# Design review: a nanobody against yeast Regulator of rDNA transcription protein 13

A lone tryptophan, set in a strand, is the largest side chain at this site on Regulator of rDNA transcription protein 13 from Saccharomyces cerevisiae. All structures and outcomes here were computed, and none was measured at the bench.

Target sequence: MKCLYILSGHTDRIYSTIYDHERKRCISASMDTTIRIWDLENIRNNGECSYATNSASPCAKILGAMYTLRGHRALVGLLGLSDKFLVSASVDGSIRCWDANTYFLKHFFDHTQLNTITALHVSDEVLVSGSEGLLNIYDLNSGLLVRSDTLSGADNVWNVSFKDNTLVAAVERDKRNLLEILDFS

Starting nanobody: QLQLQESGPGLVKPSETLSLTCTVSGGSIPNSITFYGWIRQPPGKGLEWIGHIDDSGSTNYNPSLENRVTISVDTSKNQFSLKLSSVTAADTAVYYCARLELNPEANTLRAYRGQGTLVTVSS

This is the structural model for those sequences.
């Protein structure tokens, strides 16, 4: 086992990471409220490189972040990635949608009933977000909420997946763990 | 089952410090990253995040409140607390404590919230 890179820049604990296989970029979110991106395809696109030494590895390159995405006020607990969109959910209930290639902010979702987002599904068309008993569906191209409270009365939403007008949600109802399948055709 | 219960005075005078404690009962969930936090809902308004503290002691506070807020954890008592200084009538709200458990391997988050306690700021 060999450490090739050390990705530096975050000033607090990192809770979420995604590897963007298509763009060969590492994406991370931290208690420092930032999202940081490193380029692993062309390492020169990152911040200043240096080397770390230890007795078990020759030298790992230390890469500074290529981009730092700011704007969240609280830690980002969940990340989702599609070909077109990067979506970040903060523990304060806010959600930001960024362009997956340029990282310009495209949408900001701030609800009057802010619960922690516990489940996130991102495609090139839709965002599905789950929180304590609530499941919302957004059109990512327009930034509009298109369905709210889709699971009506669930105690918790643990995971979601959406494709071709079919939603699969892992939920808790009355201390039972269930898969619920919804057709939106 | 894991439960959270808020406790503290229901009435606080203006300019004083609002002080609340949350007691966690039931089991601990091992191998998760734990955050403790506070949320409030003023009458007729939406929920407002106040802040949280993680299991390493790192804090993150709502910028609009950060000069007045302290969140702390007492692990020997299974408690965490909120102090909000220099309160005004605008701080009247139902206050909820919360516990968050992040599983980074599964990329999932579990959230637990107390019943809420009304704190009124009035002379």
């Amino acid at each position: 086992m060999k450490c090739l890179y050390i990705l530096s820049g975050h000033t607090d604990r990192i809770y979420s990471t995604i590897y963007d296989h298509e763009r060969k970029r590492c994406i991370s979110a931290s208690m420092d409220t930032t999202i940081r991106i490193w380029d692993l395809e062309n390492i020169r696109n990152n911040g200043e490189c240096s080397y770390a030494t230890n007795s078990a590895s020759p030298c790992a390159k230390i890469l500074g972040a290529m981009y730092t995405l700011r704007g969240h006020r609280a830690l980002v607990g969940l990340l989702g990635l599609s070909d077109k969109f990067l979506v970040s959910a903060s523990v304060d209930g806010s959600i930001r949608c960024w362009d997956a290639n340029t990282y310009f902010l495209k949408h900001f979702f701030d609800h009057t009933q802010l619960n922690t987002i516990t489940a996130l599904h991102v495609s090139d068309e839709v965002l599905v977000s789950g929180s304590e008993g609530l499941l919302n569906i957004y059109d990512l191209n327009s930034g509009l909420l298109v369905r709210s409270d889709t699971l009506s009365g669930a105690d918790n939403v643990w995971n979601v997946s959406f494709k071709d007008n079919t939603l699969v949600a892992a939920v808790e109802r009355d201390k039972r763990n269930l898969l619920e399948i919804l057709d939106f055709s | 089952q894991l439960q959270l219960q808020e406790s503290g005075p229901g009435l606080v005078k203006p300019s004083e410090t609002l002080s609340l404690t949350c007691t966690v009962s039931g089991g601990s969930i091992p191998n998760s990253i734990t955050f403790y936090g506070w949320i409030r809902q003023p009458p007729g308004k939406g929920l407002e995040w106040i802040g949280h503290i993680d299991d390493s002691g790192s804090t993150n506070y709502n910028p609009s409140l950060e000069n007045r807020v302290t969140i702390s954890v007492d692990t020997s008592k299974n408690q965490f607390s909120l102090k909000l200084s220099s309160v005004t009538a605008a701080d009247t709200a139902v206050y909820y404590c919360a516990r968050l458990e992040l599983n980074p391997e599964a990329n999932t988050l579990r959230a637990y919230r107390g019943q809420g306690t009304l704190v009124t700021v009035s002379s």

Numbering is sequential along each chain, and residues belong to the nanobody unless marked as the target's. Initially, CDR1 lay against target Tyr15 and Leu75, CDR2 faced the region around target Arg13 and Met31, and CDR3 reached target Tyr15, Val91 and Trp158. This nanobody was the first working design, and each variant was made from, and compared with, the working design of the moment.

## 1. Ser56→Arg, Asn60→Leu, Arg110→Pro

Ser56 and Asn60 in CDR2 touched target Arg13 and Ala74 respectively, while Arg110 in CDR3 rested on target Trp158. Predicted affinity was about the same, so the variant was dropped. Leu60 added target Thr33 and Pro110 kept the tryptophan contact, but Arg56 brought positive charge near target Arg13, possibly offsetting any gain.

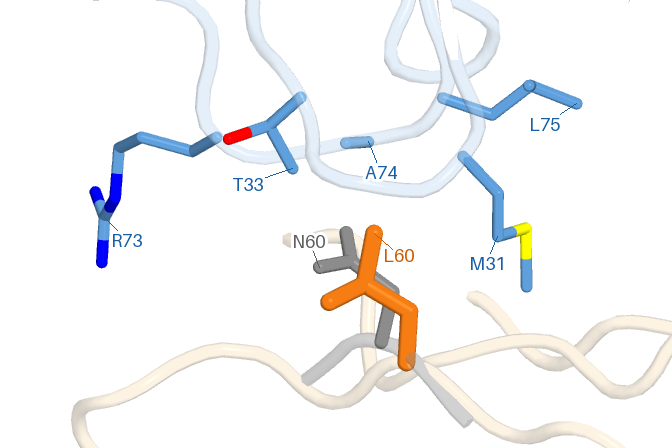
Asn60→Leu, with the old side chain gray, the new one orange, and target residues including Thr33 and Ala74 blue. Only one of the repeated predictions is pictured each time, with dashes for its possible hydrogen bonds; some don't hold up in repeat predictions, and the text doesn't count them.

## 2. Asp54→Met, Leu100→Tyr, Asn107→Ile

Asp54 in CDR2 formed a salt bridge with target Arg13 and a hydrogen bond with target Tyr15. In CDR3, Leu100 touched target Val91 and Asn107 grazed target Gly77 to Leu79. The variant was predicted to bind more weakly and was discarded. No reliable pose emerged, though lost polar bonds or crowding by tyrosine were plausible causes.

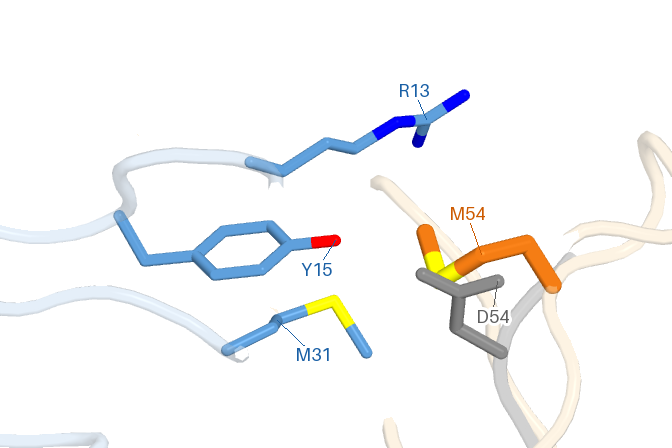
Asp54→Met beside target Arg13, Tyr15 and Met31.

## 3. Asp55→Gln, Ala111→Thr

Asp55 in CDR2 paired with target Arg13, and Ala111 in CDR3 brushed target Thr116. Expected affinity hardly moved, and the working design stood. Gln55 lost the salt bridge while Thr111 settled against target Thr116, suggesting that the bridge was dispensable or its loss compensated.

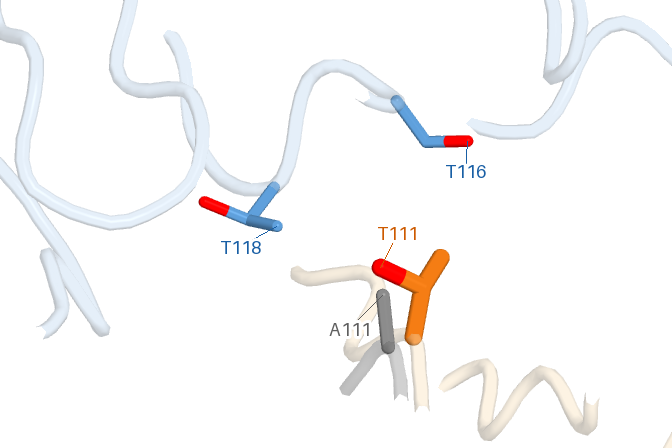
Ala111→Thr near target Thr116 and Thr118.

## 4. Asn31→Gly, Ser56→Arg, Ser58→Arg

Asn31 in CDR1 had no stable partner, Ser56 touched target Arg13, and Ser58 hydrogen-bonded to target Asp12. The variant was predicted to bind about as tightly and was not kept. Arg58 formed a salt bridge with target Asp12, but both arginines sat near target Arg13, where repulsion may have cancelled the benefit.

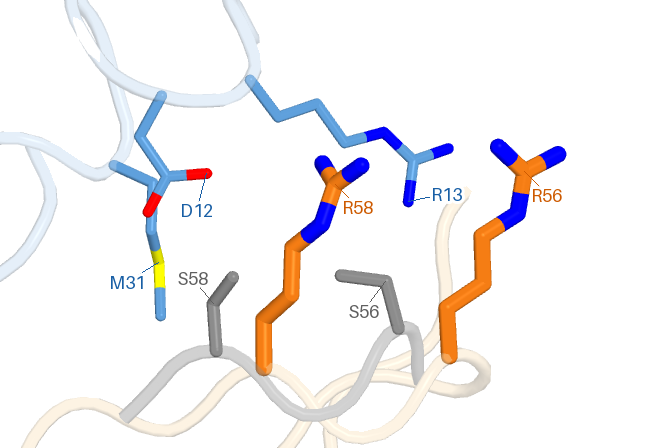
Ser58→Arg and Ser56→Arg with target Asp12, Arg13 and Met31.

## 5. Asp55→Glu, Leu102→Gln

Asp55 bridged to target Arg13, and Leu102 in CDR3 lay against target Tyr15. The mutations were expected to reduce affinity and were rejected. The pose was uncertain. Since position 55 had tolerated glutamine, the likelier cause was replacing a hydrophobic contact on the aromatic ring with a polar amide.

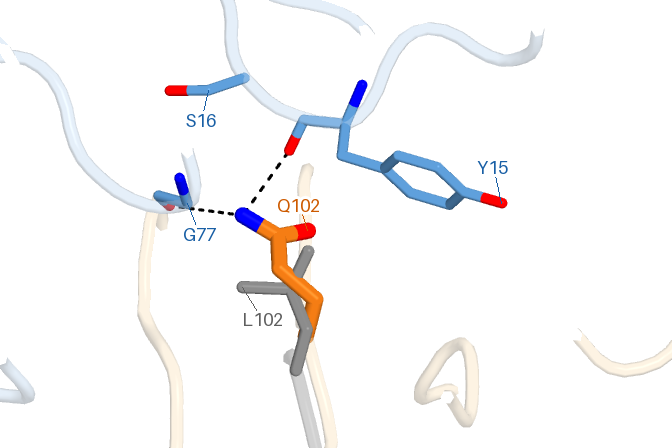
Leu102→Gln beside target Tyr15, Ser16 and Gly77.

## 6. Ser56→Arg, Asn60→Leu, Ala111→His

Ser56 touched target Arg13, Asn60 touched target Ala74, and Ala111 scarcely reached target Thr116. This variant was predicted to bind more tightly and became the working design. Leu60 again added target Thr33, while His111 met target Thr116 and hydrogen-bonded to target Asn115. Variant 1 shared both CDR2 mutations, so the difference probably came from gaining His111, retaining Arg110, or both.

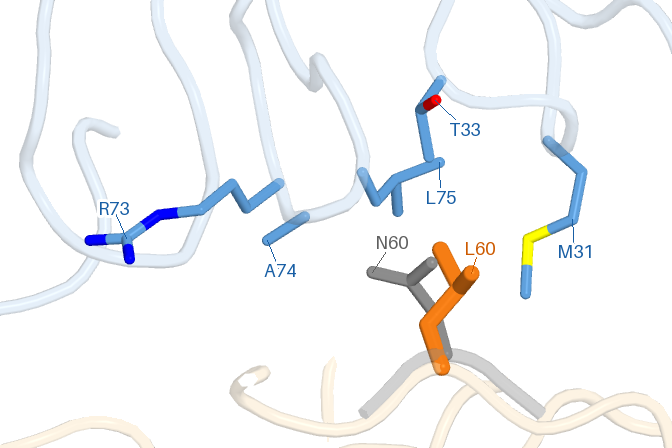
Asn60→Leu among target Met31, Thr33 and Ala74.

## 7. Phe35→Tyr, Arg110→Met

Phe35 in CDR1 nestled against target Met31 and Leu75, and Arg110 lay on target Trp158. The pair was expected to reduce affinity sharply and was dropped. No dependable pose was available, but pressing a hydroxyl into a hydrophobic patch may have been costly.

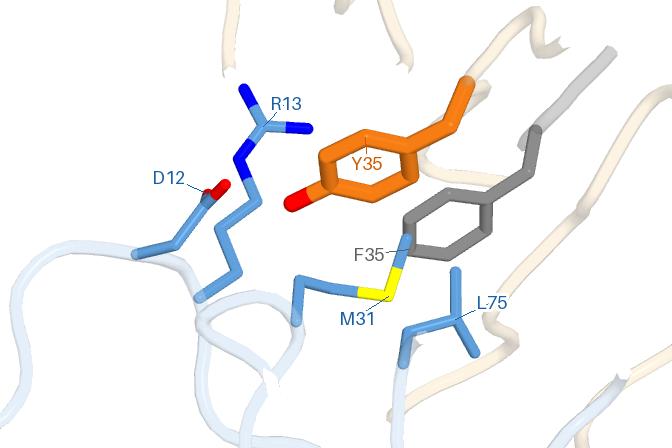
Phe35→Tyr near target Met31 and Leu75.

## 8. Ser32→Thr, Glu101→Phe

Neither Ser32 in CDR1 nor Glu101 in CDR3 consistently touched the target. Together the mutations were expected to enhance affinity, and both were carried forward. The new side chains also lacked stable partners, but Tyr112 gained target Trp158 and framework Trp49 gained target Val91. The effect may have been indirect, through loop shape.

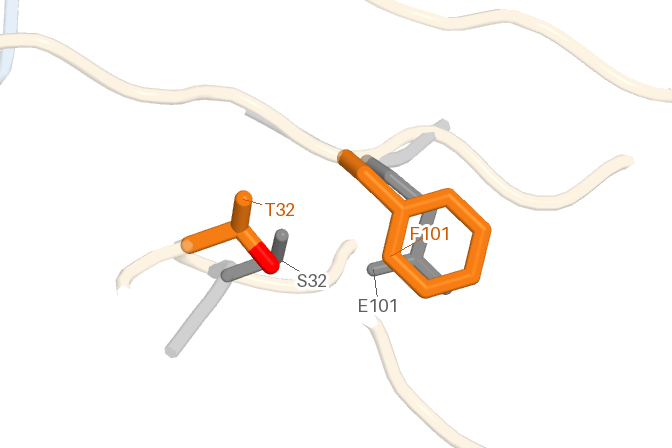
Ser32→Thr and Glu101→Phe, with no target residue close enough to draw.

## 9. Thr59→Tyr, Thr108→Trp

Thr59 in CDR2 grazed target Met31, and Thr108 in CDR3 skimmed target Leu78. Binding was predicted to weaken, so the working design stayed. Both aromatics made only glancing contacts, and Ile33, Leu47 and Trp49 each lost a partner. The added bulk perhaps shifted the nanobody without filling a pocket.

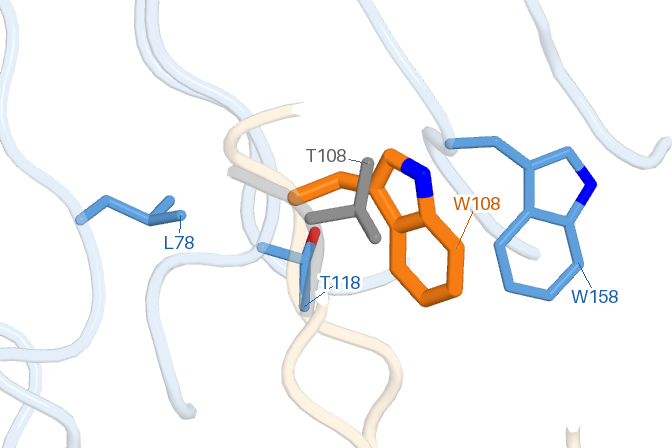
Thr108→Trp with target Leu78, Thr118 and Trp158.

## 10. Ile29→Ser, His111→Leu

Ile29 in CDR1 had no lasting contact, whereas His111 rested on target Thr116. With predicted affinity essentially level, neither mutation was retained. Leu111 touched target Thr116 and Glu132, suggesting that packing here did not require histidine.

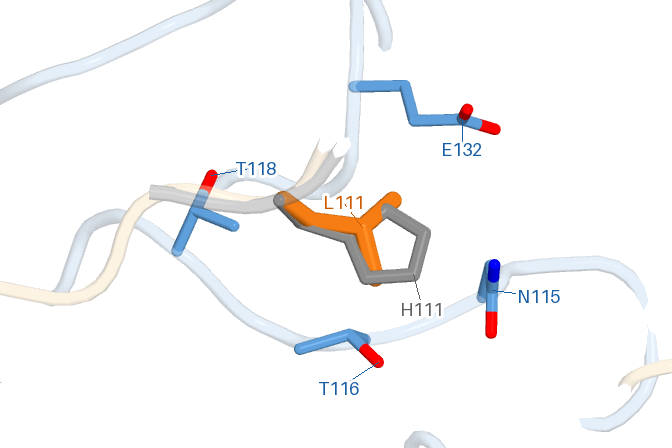
His111→Leu near target Asn115, Thr116 and Glu132.

## 11. Asn31→Gly, Thr34→Pro

Asn31 and Thr34, both in CDR1, lacked regular target contacts. The variant was predicted to bind slightly more tightly and became the working design. Neither new residue engaged the target, although Arg56 gained a salt bridge to target Asp12. Glycine and proline alter backbone preferences, so the loop may have adjusted subtly.

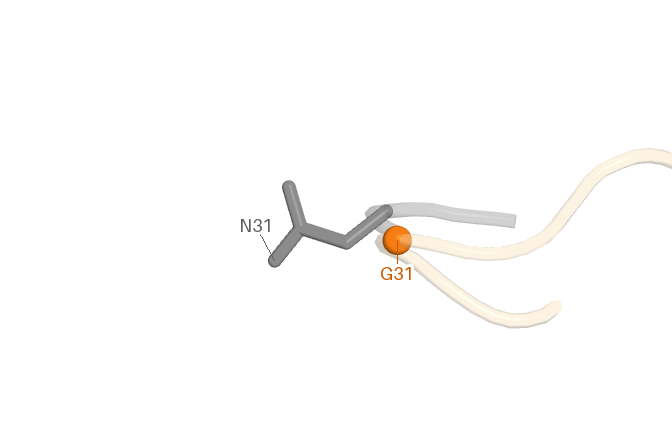
Asn31→Gly, with no target residue within drawing range.

## 12. Arg110→Pro, His111→Glu

These CDR3 neighbours touched target Trp158 and Thr116 respectively. The variant was predicted to bind far more weakly and was discarded. Its placement was unresolved. Proline had been tolerated in variant 1, so suspicion fell on the combination or on Glu111, whose charge might have repelled target Glu132.

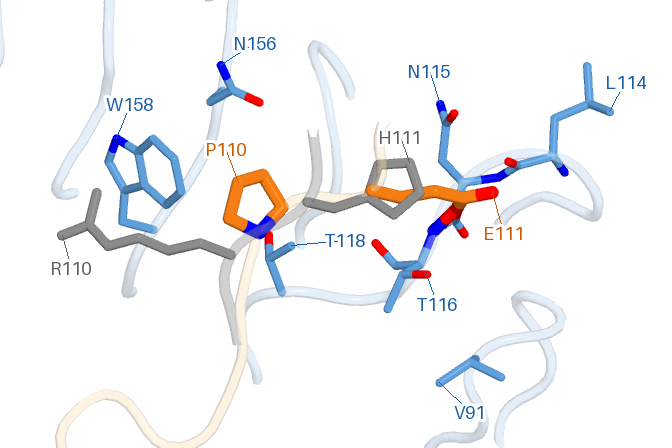
His111→Glu and Arg110→Pro with target Asn115, Thr116 and Trp158.

## 13. Ser28→Pro, Pro34→Thr

Neither Ser28 nor Pro34 in CDR1 held a target contact. Expected affinity was little changed, and the working design stood. The replacements found no stable partners either. Restoring Thr34 at no clear cost made it hard to credit Pro34 alone for variant 11.

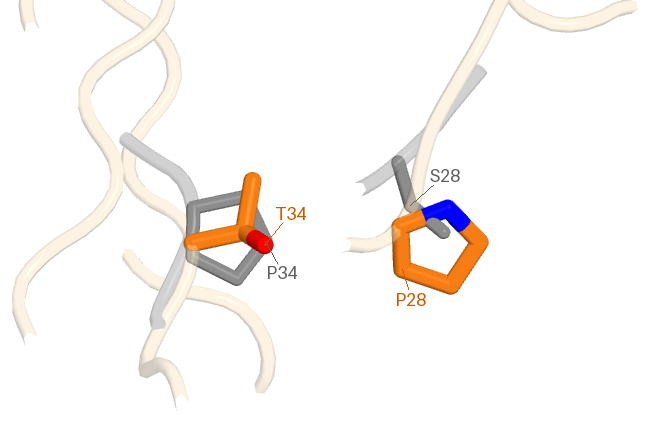
Ser28→Pro and Pro34→Thr, with no target residue near enough to show.

## 14. Arg56→Ser, His111→Leu

Arg56 paired with target Asp12 while lying near target Arg13, and His111 touched target Thr116. The variant was predicted to bind comparably and was set aside. Ser56 hydrogen-bonded to target Arg13, and Leu111 made only faint contacts. Losing an attraction and a repulsion together may have been an even trade.

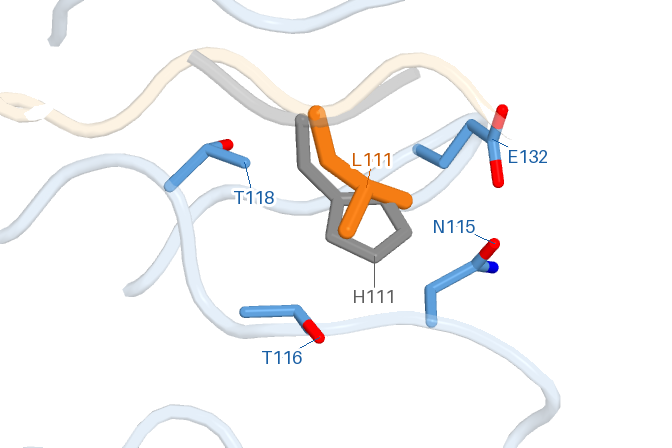
His111→Leu beside target Thr116, Thr118 and Glu132.

## 15. Leu102→Ile, Thr108→Trp, Arg110→Trp

Within CDR3, Leu102 contacted target Tyr15 and Gly77, Thr108 brushed target Leu78, and Arg110 met target Trp158. The mutations were expected to reduce affinity greatly and were rejected. No trustworthy pose resulted. Two tryptophans and a β-branched isoleucine could have crowded the loop, but their effects were inseparable.

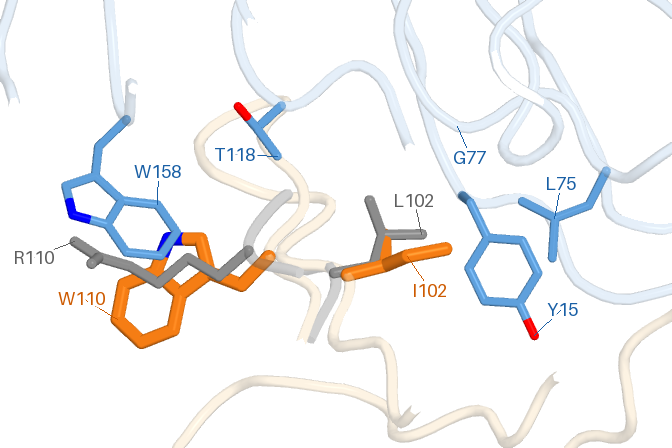
Leu102→Ile and Arg110→Trp with target Tyr15, Gly77 and Trp158.

## 16. Asp55→Tyr, Asn107→Leu, Arg110→Met

Asp55 paired with target Arg13, Asn107 now hydrogen-bonded to target Ser16 and the backbone of target Leu79, and Arg110 touched target Trp158. Much weaker binding was predicted, and nothing was kept. The pose was doubtful. Leucine's side chain cannot make asparagine's hydrogen bonds, which may have mattered, as may the bulk of Tyr55.

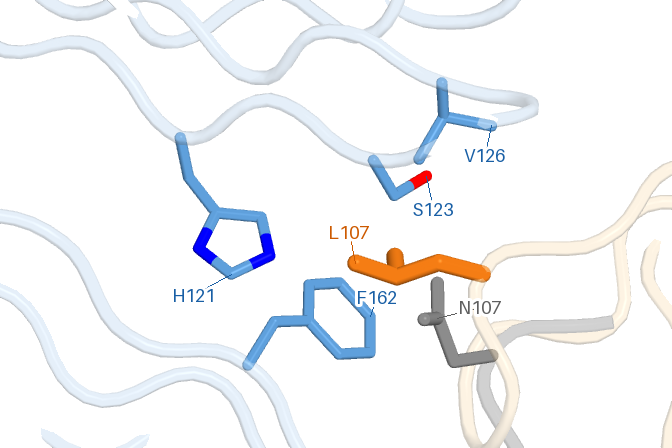
Asn107→Leu, with the old binder laid onto the new pose, near target His121, Ser123, Val126 and Phe162.

## 17. His52→Val, Arg110→Met

His52 in CDR2 touched target Met31 and Leu75, hydrogen-bonding to the latter's backbone, while Arg110 lay on target Trp158. Predicted affinity held roughly steady, leaving the working design in place. Val52 made little contact, but Trp49 gained hydrogen bonds to target Asn115 and the backbone of target Val91, perhaps compensating. Met110 kept the tryptophan contact, suggesting that it did not by itself explain variants 7 and 16.

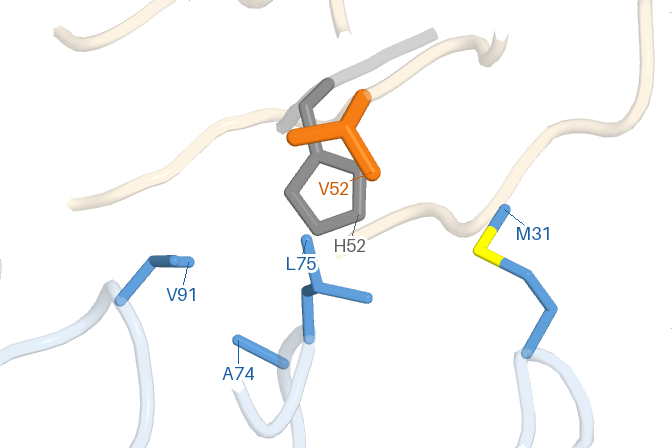
His52→Val among target Met31, Ala74, Leu75 and Val91.

## 18. Phe35→Tyr, Arg56→Tyr

Phe35 contacted target Tyr15, Met31 and Leu75, and Arg56 bridged to target Asp12. The variant was predicted to bind far more weakly and was dropped. It could not be placed reliably. Position 56 had tolerated serine, and both Tyr35 variants fared badly, which implicated the added hydroxyl at 35, although that mutation was never tested alone.

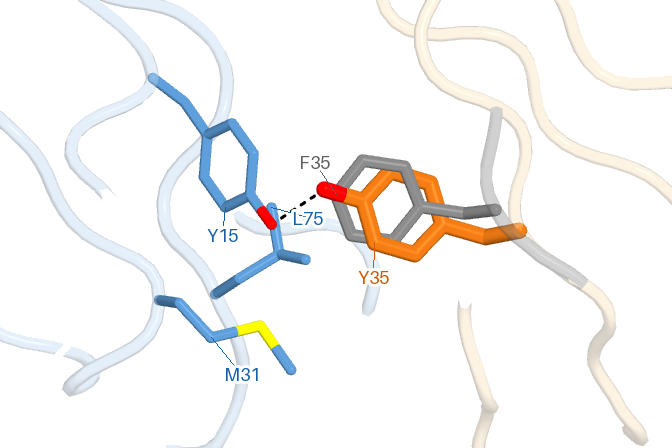
Phe35→Tyr beside target Tyr15, Met31 and Leu75.

## The final design and what the target favored

The best design was variant 11, which carried Asn31→Gly, Ser32→Thr, Thr34→Pro, Ser56→Arg, Asn60→Leu, Glu101→Phe and Ala111→His. It was predicted to bind far more tightly than the start, with moderate confidence in the modelled interface.

Final sequence: QLQLQESGPGLVKPSETLSLTCTVSGGSIPGTIPFYGWIRQPPGKGLEWIGHIDDRGSTLYNPSLENRVTISVDTSKNQFSLKLSSVTAADTAVYYCARLFLNPEANTLRHYRGQGTLVTVSS

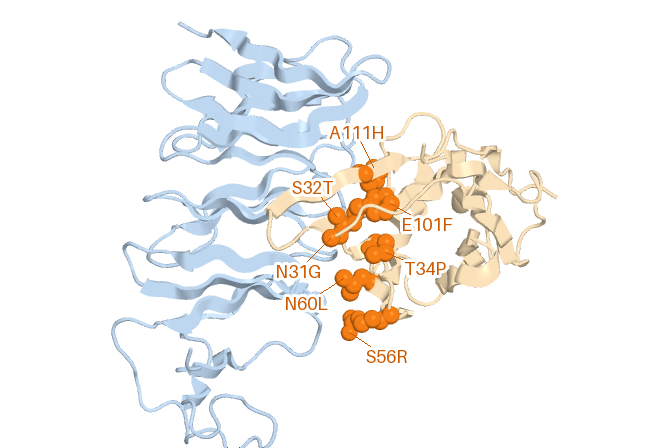
The whole final complex, with the target pale blue, the nanobody pale orange, and side chains that differ from the start as orange spheres.

The predictions favored a hydrophobic centre: Ile33, Phe35 and Leu102 around target Tyr15, Leu60 against target Met31, Thr33 and Ala74, and Leu100 on target Val91. Polar partners accompanied it, with Asp54 bonding to target Tyr15, Ser58 to target Asp12, and Asn107 to target Ser16 and Leu79. Framework Leu47, Trp49 and Arg113 also made contacts but were never varied.

Against target Trp158, position 110 accepted arginine, methionine or proline in at least one setting. Against target Thr116, position 111 suited histidine or leucine. Positions 52, 55 and 56 allowed some substitution, and loop residues without direct contacts also appeared worth varying.

The predictions argued against tyrosine at 35, glutamine at 102, negative charge at 111, tryptophan at 108, and hydrophobic replacements for Asp54 or Asn107. Each of these cautions was inferred from mutations made in combination.